The target is a STAS/SEC14 domain-containing protein from Flavobacteriaceae.

Target sequence: MRLTESQLKSKILKTYNLKNGIAHFFENFVVIETSEGVFSDFENSKDLISLIDLHFGTQKPFGIISNRVNSYSINILDSEKFKQRFPNAKAKAVVAYSNRTTDISKLESYFCHIKRKDFTCLLESEKWMRKELNNSNVTI

Starting minibinder: GKKRKKLRKFAIALAIQMLYYIEDQEDFDKLNDIAEKYFSEEELLEDPDYAELFAEELREAGLDDYAKELEEKVEEYEKKN

The two are predicted to dock like this:
């Protein structure tokens, strides 16, 4: 389910159409829907990186929801570059709509340095993300 | 050391990349199982011939084209280092 087809649509603060997909910003997390057939890496995600910096900076705790409504791939080796750029990223949710995507995400998780959870439901991922970030906000 | 950890991560990242493009479900399941094994076994990941062992297991499973691609790309990576 795309974010704009869900009950979460009314809670979006800002939507951006980017080179590699769509980013929907909330107060302390971003939902990313990467375009079909993209090979995503750190270099070709500079527009998204700039927007994450604009909204959250490098100190405010935030989360990422990867809503995998399309088939795309990532350069998983760049996960370290993303962590170094945003040490304030605290949680990642992956919403998968196929067993293949779930299997691939499990392997990807070995490269992930922040708390990560896989889901098959977008609304459940949002509930989890809000709970995780509330725990992080206690340490502000 | 540090070069060996980078080679290991590179080989595993290649396997993830291949999984994105495999159309045959049986081939996908075989490669995924082998990759998962190689992630979860600490002793295997420290083997100096890690990439060769990975490619051999791919061939034993009938994934010869993927084994060849892995070997070629690992060789290219090693030449740059």

Every structure and binding effect described here is predicted by computation, and none has been measured at the bench.

Trial 1 changes I to L at position 12, in the binder's first helix, where I12 rests against target F111. Predicted affinity is higher than for the starting design, and this variant becomes the current lead. L12 still meets F111, while binder A35 eases away from target L107. The two side chains have the same size and are both hydrophobic, so the gain may come from shape: leucine branches farther from the backbone and generally suits a helix better.

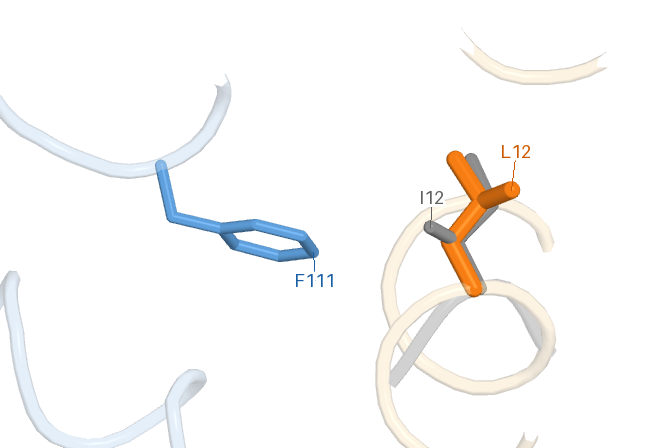
I to L at position 12 beside target F111, with the old side chain in gray, the new one in orange and the target residue in blue. Only one of the repeated predictions is pictured each time, with dashes for its possible hydrogen bonds; the text follows the consensus of the predictions, so the two can differ.

Trial 2 makes two replacements in the first helix, I to A at position 16 and Y to V at position 21. I16 lies against target L107, E108 and F111, whereas Y21 only grazes target F39 and S73. The pair ranks lower than the current lead and is dropped. A16 just reaches target I76, and V21 just reaches target R100. Nearby contacts shift too, with binder L19 leaving target I104 and binder Y20 leaving target Y72. Losing the bulk of I16 is a plausible cause, though neither replacement is tested alone.

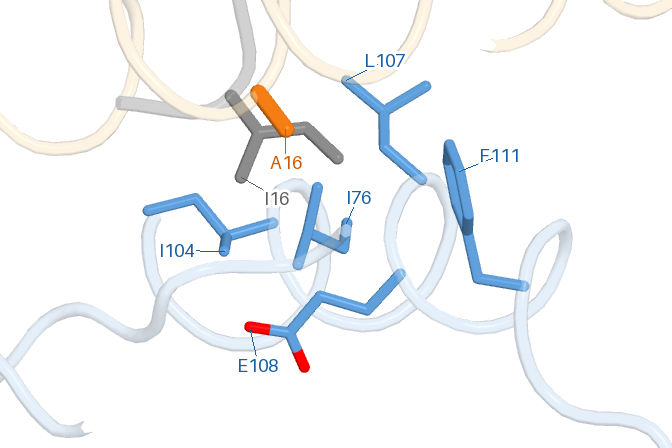
I to A at position 16, with target I76, I104, L107, E108 and F111.

Trial 3 turns to the second helix with F to L at position 28. The F28 ring spans target R100, D103 and I104. Predicted affinity is much lower, so F28 stays. L28 reaches only R100, and binder Q25 loses its hydrogen bond to that arginine. New contacts elsewhere, including binder F10 with target L77 and binder A13 with target F111, do not make up the difference. Leucine probably cannot cover this stretch of target helix as a broad, flat ring does.

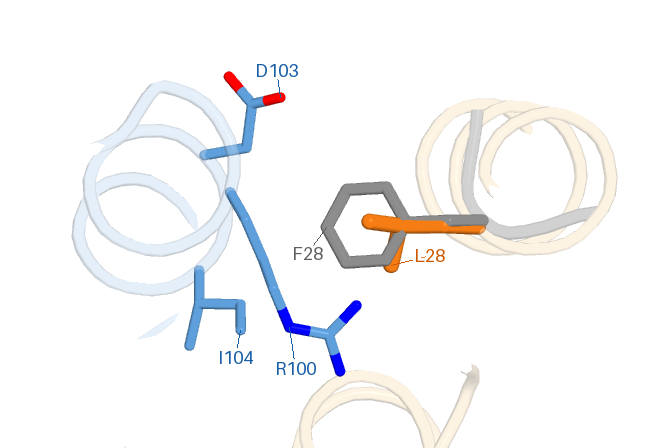
F to L at position 28, with target R100, D103 and I104.

In trial 4 the replacement is A to G at position 35, a second-helix residue in faint contact with target L107. The variant ranks lower and is set aside. G35 remains at the edge of L107, and binder L19 gains a backbone hydrogen bond with target R100. Since no contact disappears, the likely cost is glycine's flexibility, which tends to destabilize a helix that alanine supports well.

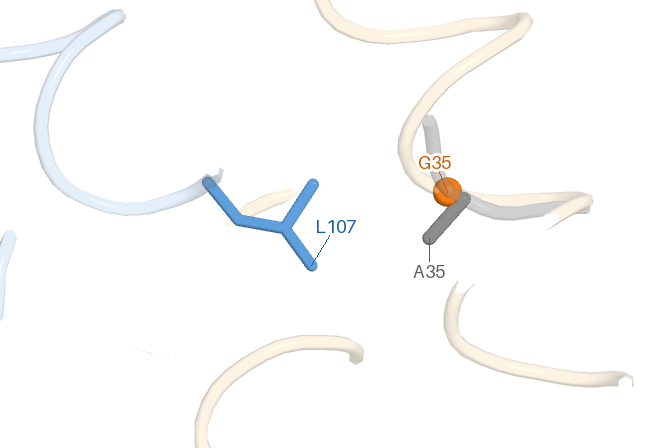
A to G at position 35, next to target L107.

Trial 5 combines K to E at position 9 with F to L at position 28. K9, in the first helix, leans on target F111, and F28 covers target R100, D103 and I104. This design ranks far lower than the current lead and is not kept. E9 maintains the F111 contact, but L28 again misses D103 and I104, and the bond from binder Q25 to target R100 is again gone. The resemblance to trial 3 suggests that L28 is enough to account for the drop.

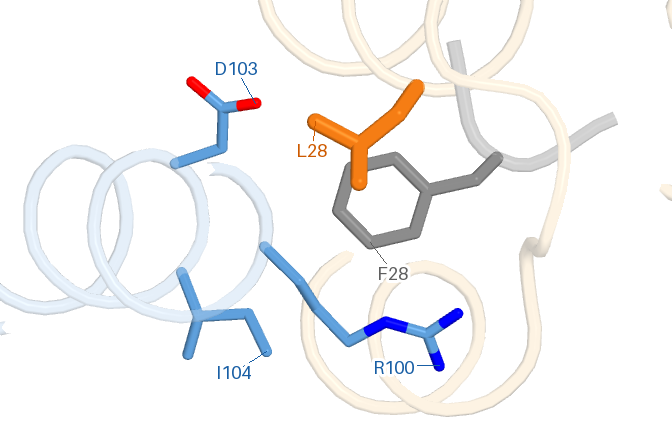
F to L at position 28 in the paired variant, shown with target R100, D103 and I104.

Trial 6 takes K to E at position 9 by itself, altering the lysine that lies against target F111. The result is higher predicted affinity, and the current lead now carries E9 along with L12. E9 touches F111 just as lysine does, so the contacts do not explain the gain. One possibility is that an acidic side chain eases repulsion within the binder's lysine- and arginine-rich N-terminus. The result also strengthens the case that L28 causes the loss in trial 5.

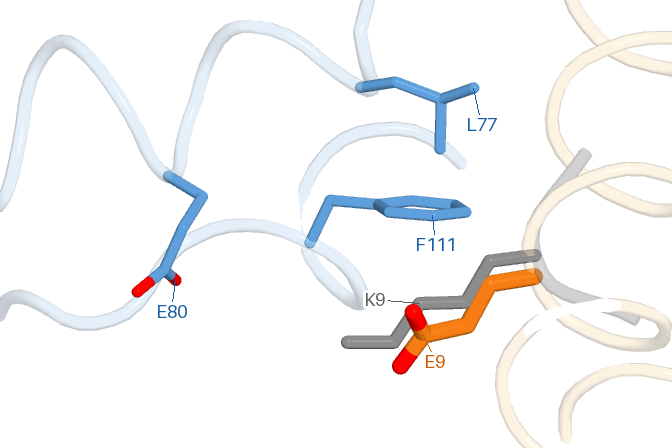
K to E at position 9, with target L77, E80 and F111.

Trial 7 tests E to M at position 42, in the third helix, where E42 has no lasting contact with the target. It ranks lower, leaving the current lead unchanged. M42 finds no stable partner either. Elsewhere, binder A35 settles against target L107 and binder Y21 loses its hydrogen bond to target S73. The effect appears indirect, perhaps through the loss of a surface charge or a small shift in how the binder sits.

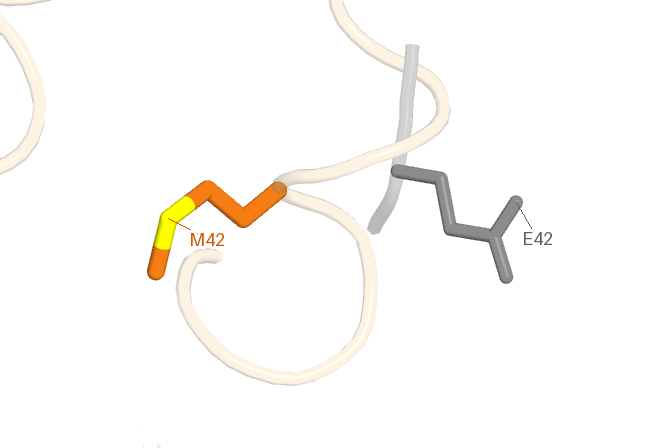
E to M at position 42, with the earlier binder superimposed on the new pose.

Trial 8 changes A to M at position 35, where alanine lightly brushes target L107. Predicted affinity comes out lower, and A35 is retained. M35 makes fuller contact with L107, which shows that added contact need not improve a design. Taken with the glycine result, this suggests that the site suits a small, helix-favoring residue, and that a long side chain may crowd its neighbors.

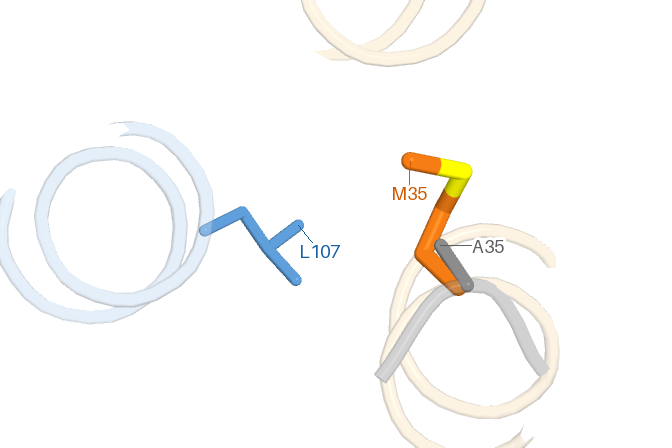
A to M at position 35, next to target L107.

Trial 9 pairs Q to N at position 17 with F to K at position 39. Binder Q17, in the first helix, touches target F39. The binder's own F39, in the second helix, sits against target L107, Y110 and F111. The variant ranks higher, and both replacements enter the current lead. The shorter N17 only skims target F39. K39 gives up F111 but stays against L107 and Y110, and it forms a hydrogen bond to the backbone of target K106. Binder L12 now reaches target Y110 as well, and binder A35 closes in on L107. Lysine may suit the site because its carbon chain preserves nonpolar contact while its amine finds a polar partner, but the credit cannot be divided between the two replacements.

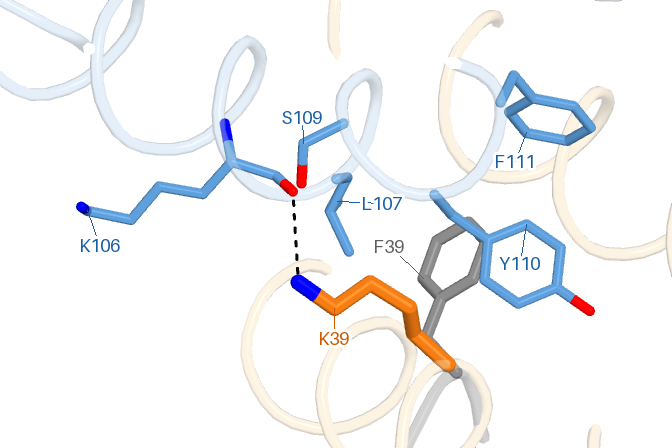
F to K at binder position 39, with target K106, L107, S109, Y110 and F111.

Trial 10 makes the replacement Q to D at position 25, in the second helix, where Q25 hydrogen-bonds to target R100. Predicted affinity is essentially unchanged, and the current lead keeps Q25. D25 forms a salt bridge with the same arginine. The attraction between the charges may be offset by the cost of drawing them out of water, leaving one polar link about as useful as the other.

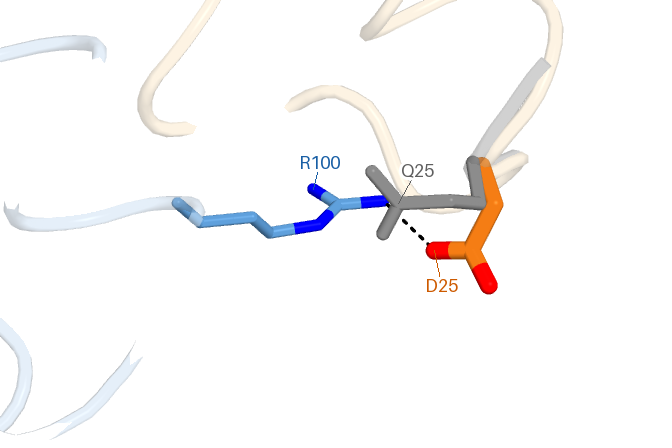
Q to D at position 25, facing target R100.

Trial 11 brings together K to M at position 6, in the first helix, and E to M at position 42, in the third. Neither original residue touches the target consistently. The combination ranks lower and is discarded. M6 stays clear of the target, while M42 now lies against target Y110. Binder E9 also meets Y110 and hydrogen-bonds to it, binder F10 reaches target L77, and binder Y20 parts from target I74. The added contacts evidently fail to outweigh some cost, which this pair cannot assign to either position.

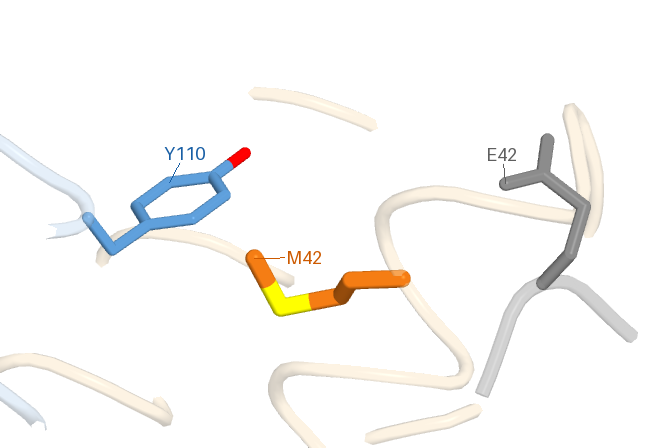
E to M at position 42 near target Y110, with the earlier binder overlaid on the new pose.

Trial 12 couples E to P at position 23 with E to M at position 42. E23, in the loop between the first two helices, has only a glancing contact with target R100, and E42 has no steady partner on the target. Predicted affinity is lower, so neither replacement is carried forward. P23 makes a backbone hydrogen bond with R100, and M42 rests on target Y110. Binder E9, F10 and Y20 change contacts as in trial 11, which points toward the shared M42 as the source of the rearrangement.

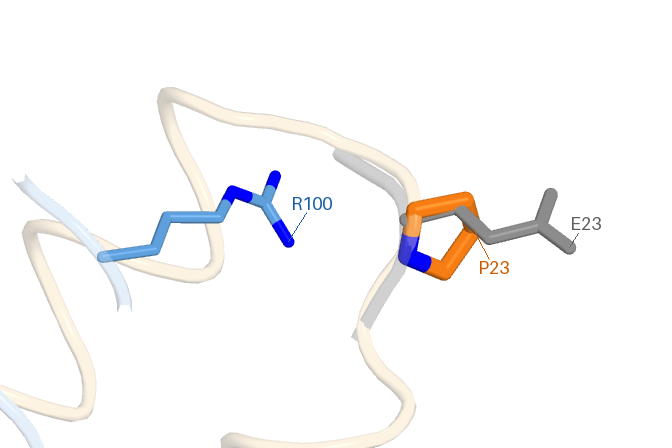
E to P at position 23, beside target R100.

Trial 13 applies E to M at position 42 alone, now in a binder containing N17 and K39. E42 still makes no persistent target contact. The variant ranks far lower and is rejected. M42 and binder E9 again engage target Y110, and binder F10 again meets target L77, so the contacts offer no explanation for the fall. Every design with M42 has ranked lower, whether or not it reaches Y110. Glutamate may matter here for the binder's own fold or charge balance.

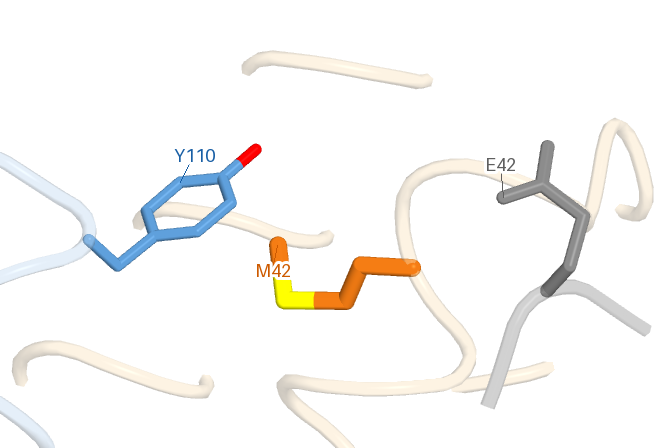
E to M at position 42 as a single replacement, with target Y110 and the earlier binder laid over the new pose.

Trial 14 changes Y to N at position 21. Y21 lies against target S73 and hydrogen-bonds to it. The design ranks about level with the current lead, which keeps Y21. N21 has no sustained target contact, but its neighbor Y20 picks up target Y72. Either that contact compensates, or the link from Y21 to S73 contributes little.

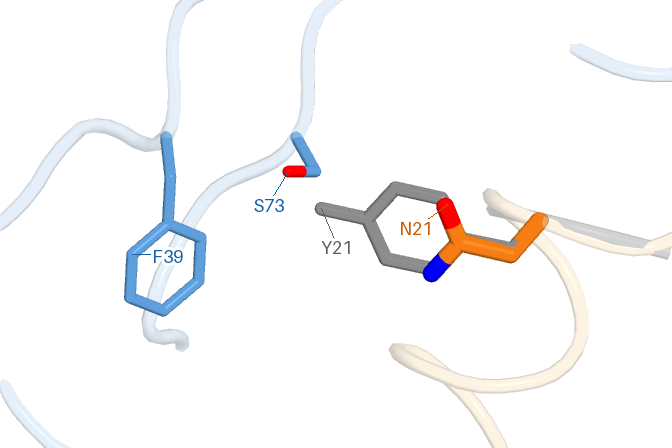
Y to N at position 21, with target F39 and S73.

Trial 15 tests L to T at position 14, a first-helix residue without regular target contact. Predicted affinity holds about steady, and L14 remains. T14 also stays off the target, although binder K39 gains a hydrogen bond to target S109. The position seems to tolerate a smaller, more polar side chain, and the extra bond brings no evident net benefit.

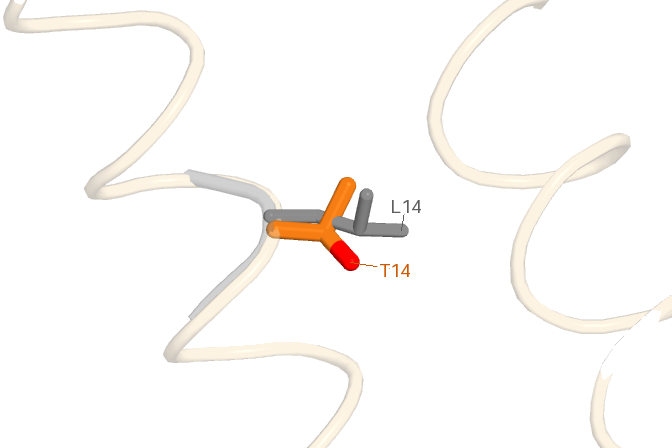
L to T at position 14, with no target residue near enough to show.

Trial 16 changes K to E at position 80, in the fifth helix, where K80 does not engage the target. The ranking hardly moves, and the replacement is not adopted. E80 likewise finds no target partner, which probably explains why reversing this charge matters so little.

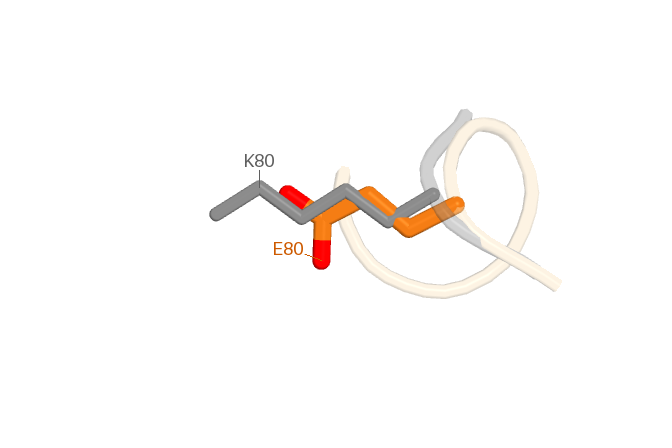
K to E at position 80, with no target residue in range.

The best design overall is the one from trial 9, whose predicted affinity is much higher than that of the starting binder and whose interface is modelled with confidence. It carries K to E at position 9, I to L at position 12, Q to N at position 17 and F to K at position 39.

Final sequence: GKKRKKLREFALALAINMLYYIEDQEDFDKLNDIAEKYKSEEELLEDPDYAELFAEELREAGLDDYAKELEEKVEEYEKKN

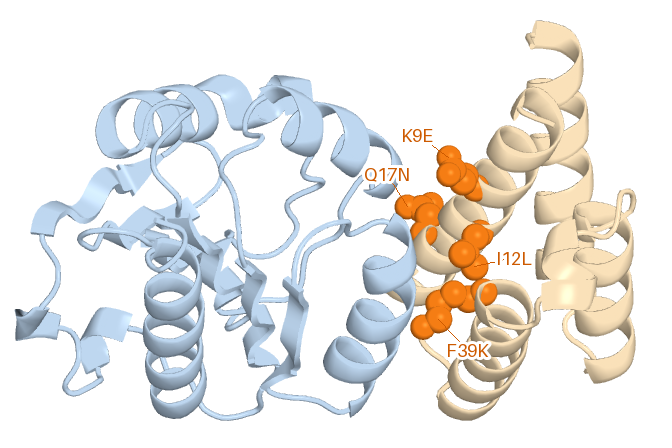
The final complex, with the target in pale blue, the binder in pale orange and the side chains that differ from the start as orange spheres.

The predictions favor a binder that lays two helices against the target's helical stretch from R100 to F111 and covers its nonpolar side chains. On the first helix, that means leucine at position 12 against target Y110 and F111, and probably a bulky hydrophobic residue at 16 against target L107, E108 and F111. Glutamate is preferred to lysine at 9. Binder A13 meets target L77, binder L19 and Y20 cover target I104, and Y20 hydrogen-bonds to target E108, though no trial varies these residues.

On the second helix, the predictions favor an aromatic ring at 28 spanning target R100, D103 and I104, and alanine at 35 beside target L107. Position 25 accepts either glutamine or aspartate as a partner for R100. Lysine at 39, which combines nonpolar contact with a bond to the target backbone, is favored when it comes with asparagine at 17. Binder positions 14, 21 and 80 tolerate the single replacements tried. The changes to avoid are leucine at 28, glycine or methionine at 35, alanine at 16 together with valine at 21, and methionine at 42, which lowers predicted affinity even when it adds contact with the target.